Engineer: The target is the septal ring lytic transglycosylase RlpA family protein from Deinococcus rubellus.

Target sequence: MRLRGWLIAATLLASPTALAVRGQAVYYGGKYNPHTRMTAAHRTLPLGSWVRVSLSNGHSVDVLINDRGPFGNSRRIVDLSRTAAARLGILSKGVTEVDVRVLKYGRTGSVRR

Starting minibinder: ESPSDKIKRLVKEGEYEKLKKHLAKFFPDLGKYAEKVIKILRLAANGNIAEARKLAAEIPSPDIREFLLIMAQVYEDERNQ

The predicted pose of the binder on its target:
Amino acid sequence: MRLRGWLIAATLLASPTALAVRGQAVYYGGKYNPHTRMTAAHRTLPLGSWVRVSLSNGHSVDVLINDRGPFGNSRRIVDLSRTAAARLGILSKGVTEVDVRVLKYGRTGSVRR
Amino acid sequence: ESPSDKIKRLVKEGEYEKLKKHLAKFFPDLGKYAEKVIKILRLAANGNIAEARKLAAEIPSPDIREFLLIMAQVYEDERNQ
């Protein structure tokens, strides 16, 4: 039985502790995706990337980057779908301080479909 | 409706007063650039990507300039599909 190698590779894909960026989250209605409503806009990350958006209280959500924005205020680093914002518990808070960590990079993005 | 999809829709529909009102929520300094922003977005929407980028680079406001360059890339990506 030669199963030793595969466990290490699966665990390491989560890369959970580096590359968090602190800033503000806002939310909007979200852009349609056929597979999930847990989505967000980001100005520069490749479309198809997955990120973890975390509050200081330890609550977090994992969201698919499928859109561009937020625009204007550079402190706003992510714009969550309403579904994701509800799951994170921030609908009543509006602009909220978060940490954003990349879980998986998407391919170089375009607004296809 | 996503922020970029809303902007594209308003440009396509010619709803420029709604577009200005919408963009003003993001850019406090929009007022003096509003007509140039609309011109640049129309150029990009019509496929004139190089000219849209050239004019966007002339905008002094860093946030408006970044927005226009992102939108030019959005329109270019759509045309190259």

Analyst: All structures and outcomes here are computed, not measured, with each effect drawn from comparing predicted interfaces.

Engineer: The first step swaps binder Ile70 to Pro and Gln81 to Tyr. Is that likely to harm binding?

Analyst: Yes, likely very harmful. Ile70, in helix 5, rests against target Arg43, Arg68 and Phe71, and the terminal Gln81 against target Arg112. The variant has no reliable bound pose. Proline may disrupt the helix, but the two swaps can't be judged separately.

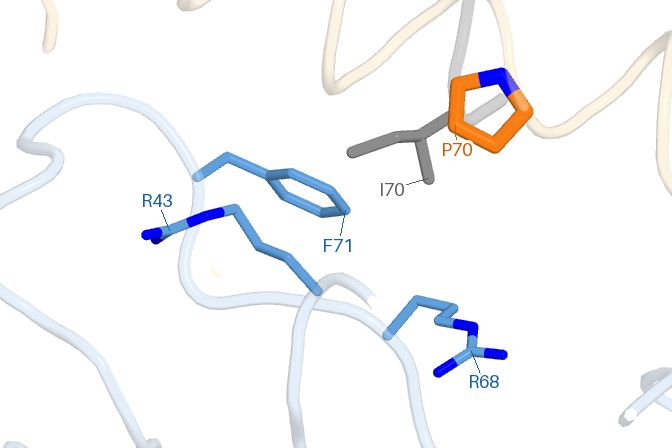
Binder Ile70 to Pro, overlaid on the earlier pose by target Arg43, Arg68 and Phe71, with the old side chain gray, the new orange and target residues blue. The close-ups each come from a single predicted structure, whose polar contacts are dashed; the discussion ignores those that don't recur across predictions.

Engineer: What is the expected affinity change for binder Phe67 to Met?

Analyst: A large predicted decrease. Phe67, also in helix 5, packs against target Phe71, and with methionine the model can't place the binder confidently. A flexible chain is probably a poor substitute for a flat ring against that aromatic partner.

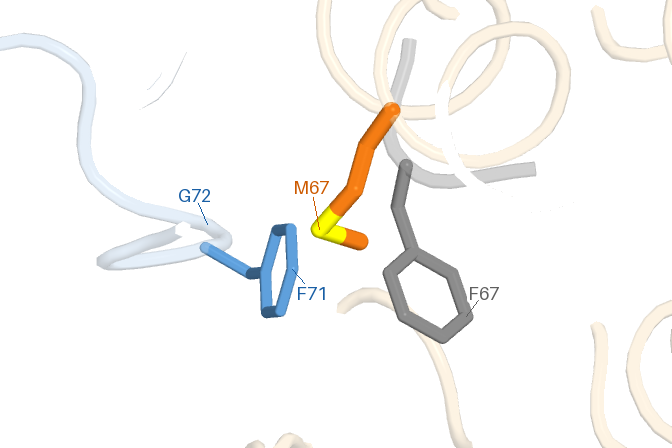
Binder Phe67 to Met, overlaid on the earlier pose by target Phe71 and Gly72.

Engineer: Any binding penalty from binder Pro3 to Met?

Analyst: None predicted, and no bonus either. Pro3, in helix 1, touches target Tyr28 and Phe71. Methionine keeps Phe71, loses Tyr28 and makes a backbone hydrogen bond to target Asp67. The trade seems to even out, so the starting design remains the running best.

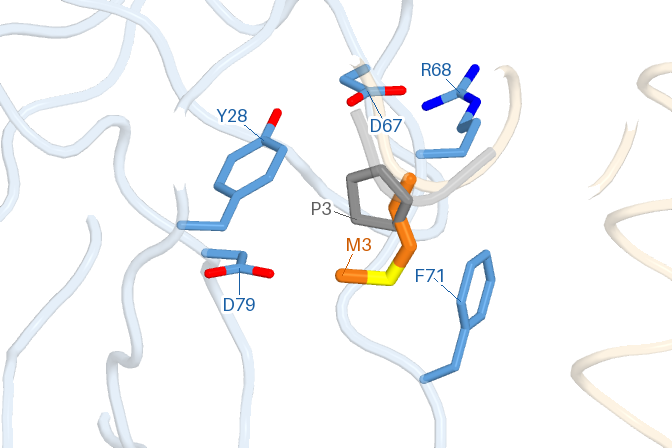
Binder Pro3 to Met near target Tyr28, Asp67 and Phe71.

Engineer: Is binder Met71 to Ile likely to hurt binding?

Analyst: Yes, likely by a lot. Met71, in helix 5, only grazes target Phe71, yet isoleucine leaves no trustworthy pose. So light a contact hardly explains that. Perhaps branching next to the backbone fits this part of the helix badly.

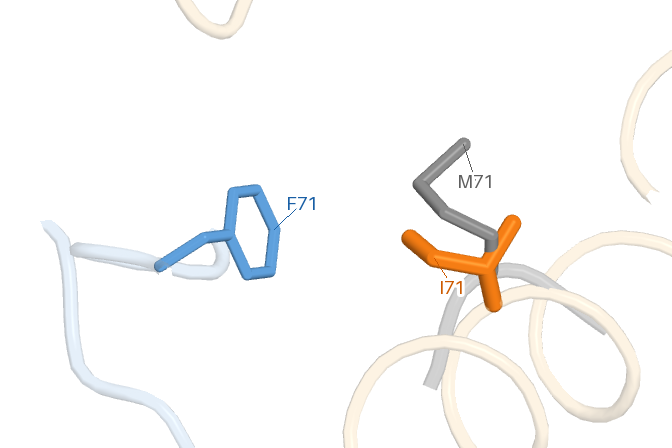
Binder Met71 to Ile, overlaid on the earlier pose by target Phe71.

Engineer: How is affinity expected to change with binder Phe27 to Thr?

Analyst: It is predicted to fall. Phe27 sits in a loop and lies against target Gly72, and with threonine the pose becomes uncertain. Glycine leaves backbone exposed, which a broad ring can presumably cover better than a small polar side chain.

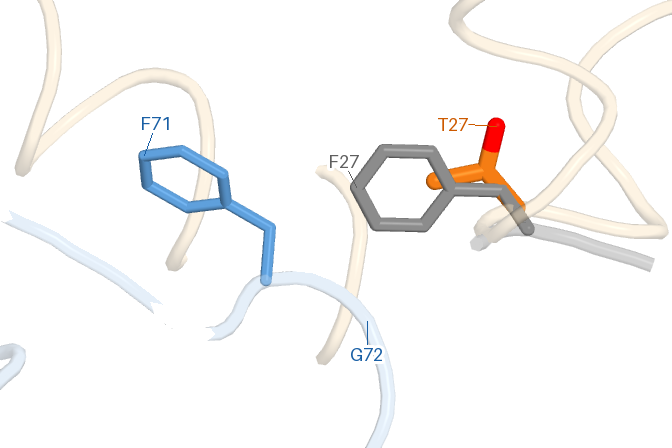
Binder Phe27 to Thr near target Phe71 and Gly72.

Engineer: Any penalty from binder His22 to Phe?

Analyst: None; it's a large predicted bonus, and this becomes the running best. Neither side chain at this helix 2 position makes a lasting target contact. Elsewhere, binder Phe26 gains packing against target Phe71, while binder Ser4 loses its hydrogen bond to target Asp67. The effect looks indirect, possibly through better packing within the binder.

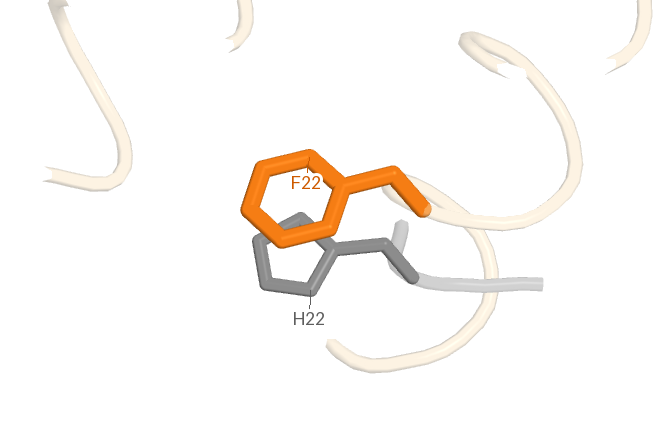
Binder His22 to Phe, with no target residue close enough to draw.

Engineer: Is binder Asp5 to Tyr likely to be harmful?

Analyst: Yes, the predicted harm is large. Asp5, in helix 1, forms a salt bridge with target Lys31, whereas tyrosine finds no stable partner. Binder Ser4 regains its hydrogen bond to target Asp67, but that apparently can't make up for removing the negative charge beside the lysine.

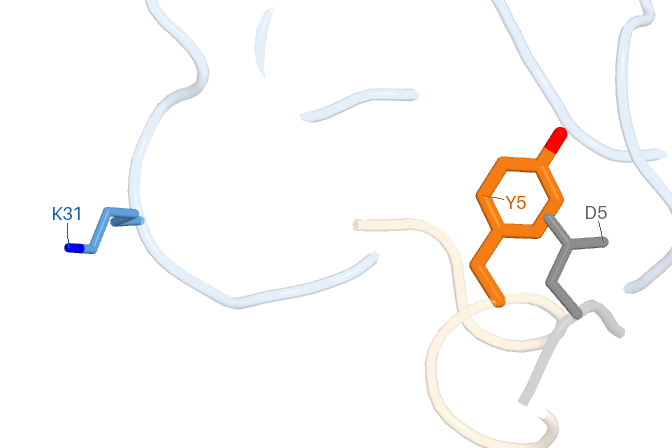
Binder Asp5 to Tyr near target Lys31.

Engineer: What affinity change is expected for binder Asp63 to Phe?

Analyst: A predicted decrease. Asp63, in helix 5, touches target Gly72, and phenylalanine reaches Ser74 as well. But binder Pro3 loses target Phe71, and binder Lys8 comes near the like-charged target Lys31. The bulky ring may nudge the binder into a poorer fit.

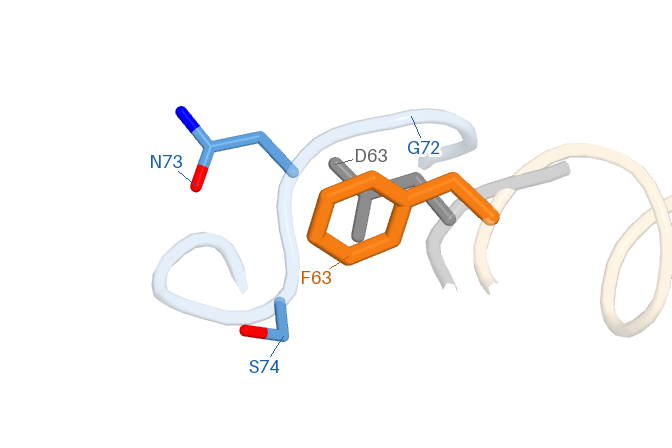
Binder Asp63 to Phe near target Gly72, Asn73 and Ser74.

Engineer: Does binder Asp5 to His carry a binding penalty?

Analyst: Yes, a heavy one in the prediction. The salt bridge to target Lys31 goes, and histidine merely brushes target Asp67. Being mostly neutral, it probably can't complement the lysine as an acid does.

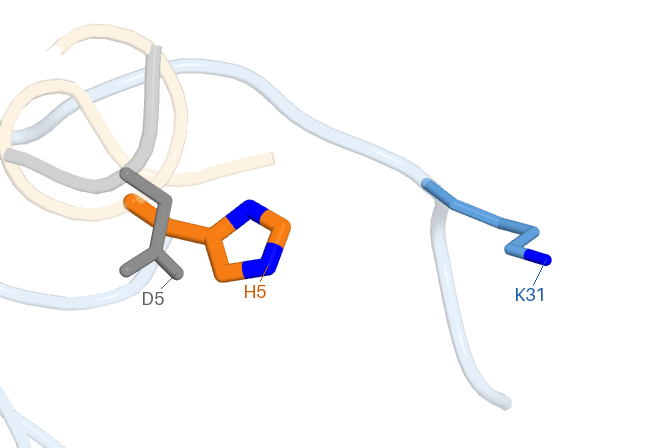
Binder Asp5 to His near target Lys31.

Engineer: Are binder Phe26 to Glu and Ile70 to Gly together likely to harm binding?

Analyst: Yes, likely severely. Phe26, in helix 2, packs against target Phe71, and Ile70 against target Arg43, Arg68 and Phe71. No convincing pose remains. One swap puts a charge by an aromatic ring, and the other removes a side chain and may loosen the helix. Either could be responsible.

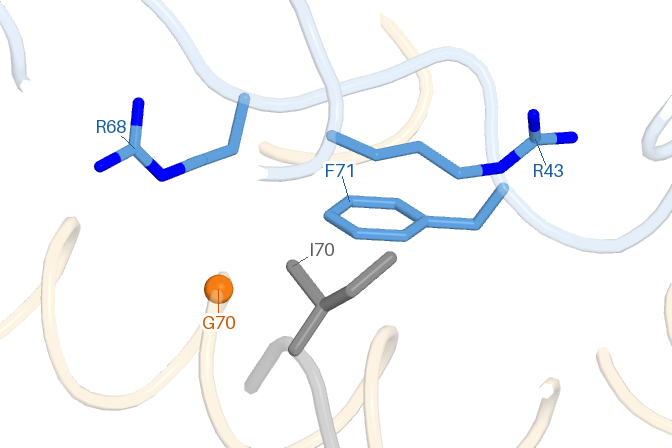
Binder Ile70 to Gly near target Arg43, Arg68 and Phe71.

Engineer: What is the expected affinity change for binder Asp5 to Glu?

Analyst: A predicted increase, making this the running best. Glutamate packs against target Lys31 in place of aspartate's salt bridge. Binder Ser4 now touches target Phe71, and binder Phe26 shifts from that residue to target Tyr28. The longer side chain may allow better seating while keeping a negative charge near the lysine.

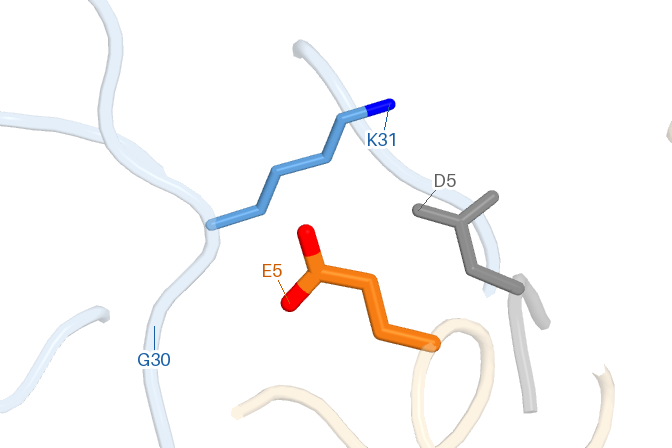
Binder Asp5 to Glu near target Gly30 and Lys31.

Engineer: Any penalty from binder Glu5 to Pro?

Analyst: Yes, a steep predicted penalty. Where glutamate lay against target Lys31, proline leaves the binder without a dependable pose. It removes the charge and may also distort helix 1.

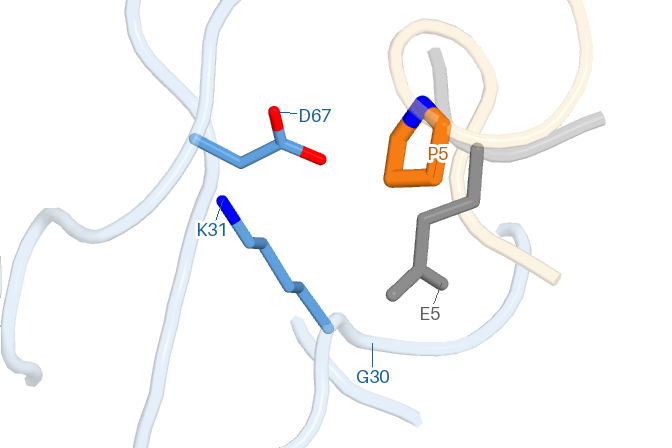
Binder Glu5 to Pro near target Gly30, Lys31 and Asp67.

Engineer: Is binder Asp63 to Tyr likely to be harmful?

Analyst: Yes, likely very harmful. Aspartate touches only target Gly72, while tyrosine adds Asn73 and Ser74, with a hydrogen bond to the serine. Binder Phe26 moves from target Tyr28 back to Phe71. Both rings tried here add local contacts yet fare worse, which suggests that bulk or the lost charge costs more than those contacts return.

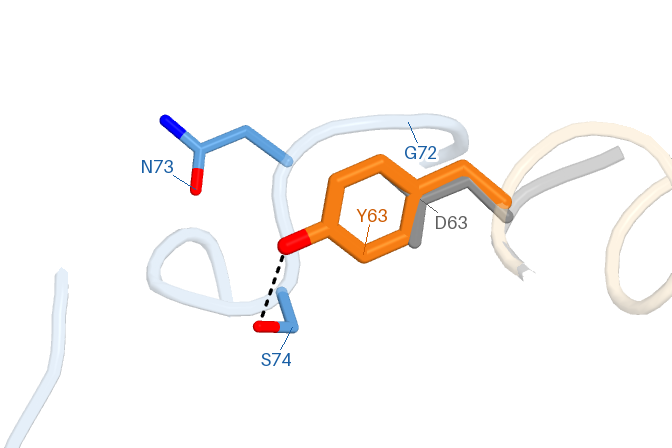
Binder Asp63 to Tyr near target Gly72, Asn73 and Ser74.

Engineer: How should affinity change with binder Glu5 to Asp plus Val37 to Thr?

Analyst: The prediction is a decrease. Aspartate restores the salt bridge to target Lys31, and binder Phe26 leaves target Tyr28 for Phe71. Position 37, in helix 3, has no persistent target contact either way. The result fits the earlier preference for glutamate, though threonine's share isn't isolated.

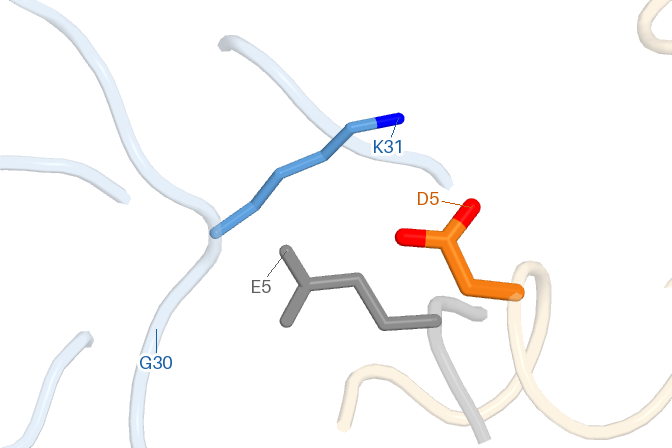
Binder Glu5 to Asp near target Gly30 and Lys31.

Engineer: Any penalty from binder Val37 to Thr with Met71 to Leu?

Analyst: None; it's a predicted bonus, and both swaps join the running best. Position 37 still makes no regular target contact. Met71 by now packs against target Phe71, and leucine does too. Leucine branches farther from the backbone than isoleucine and suits helices well, which may help, but neither swap can take the credit alone.

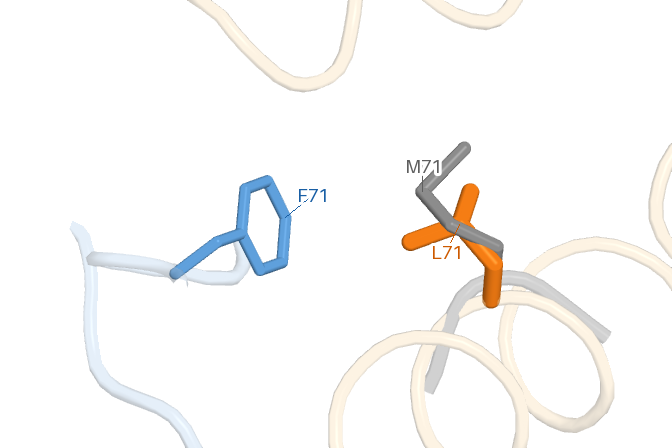
Binder Met71 to Leu near target Phe71.

Engineer: Is binder Glu1 to Gln likely to hurt binding?

Analyst: Yes, likely badly. Glu1, at the chain's tip, just skims target Gly29 and Gly30, and glutamine holds no contact. Binder Ser2 also loses its packing against target Lys31, and binder Phe26 loses target Tyr28. The side chains are similar in size, so the negative charge may help hold this end near the lysine.

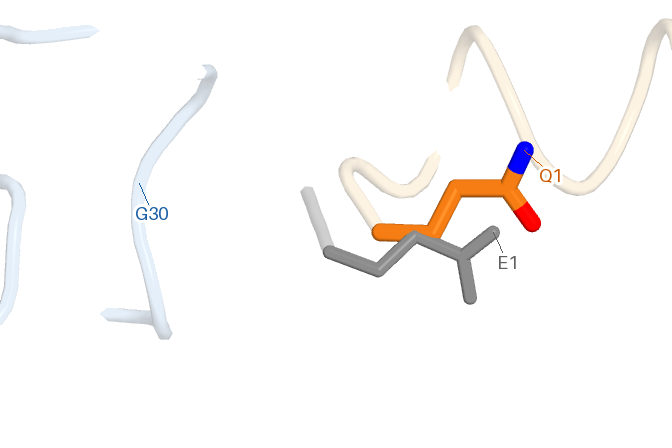
Binder Glu1 to Gln near target Gly30.

Engineer: What is the expected affinity change for binder Ser2 to Asp?

Analyst: A large predicted decrease. Ser2, just before helix 1, packs against target Lys31 and hydrogen-bonds to target Asp67. With aspartate, no credible pose emerges. Replacing a hydroxyl donor with an acid probably breaks that bond and sets two negative charges together.

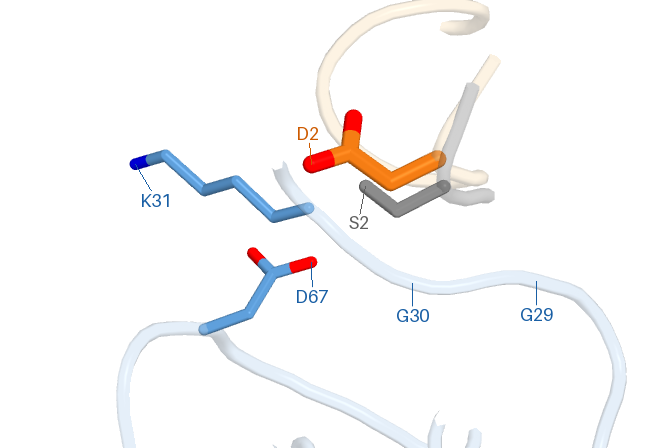
Binder Ser2 to Asp, overlaid on the earlier pose by target Gly29, Gly30, Lys31 and Asp67.

Engineer: Which design comes out best overall?

Analyst: The one carrying His22 to Phe, Asp5 to Glu, Val37 to Thr and Met71 to Leu. It is predicted to bind far better than the start, with a confidently modelled interface.

Final sequence: ESPSEKIKRLVKEGEYEKLKKFLAKFFPDLGKYAEKTIKILRLAANGNIAEARKLAAEIPSPDIREFLLILAQVYEDERNQ

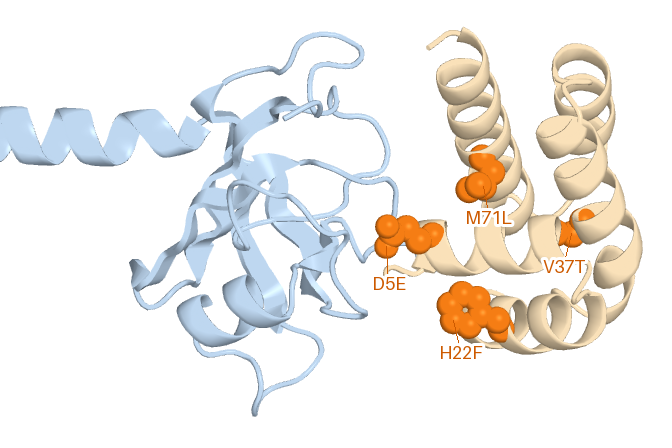
The whole final complex, with the target pale blue, the binder pale orange and side chains that differ from the start as orange spheres.

Engineer: What does this target want from a binder?

Analyst: The predictions favor a mostly hydrophobic cradle around target Phe71, formed by binder Pro3, Ser4, Ile7, Phe27, Phe67 and Leu71. They favor phenylalanine at 27 and 67 and tolerate methionine at 3. Binder Phe26 meets target Tyr28, and Phe22 seems to help from outside the interface.

Along helix 5, binder Ile70 and Val74 lie against target Arg68, and Ile70 also meets target Arg43, which forms a salt bridge with binder Glu66. Those three were never varied alone. Near target Lys31, the predictions favor glutamate at binder positions 1 and 5, with serine at 2 to hydrogen-bond to target Asp67.

They argue against an acid at 2, uncharged replacements at 1 or 5, aromatic rings in place of Asp63 and isoleucine at 71. Proline at 5 and the paired swaps that put proline or glycine at 70 also fare poorly.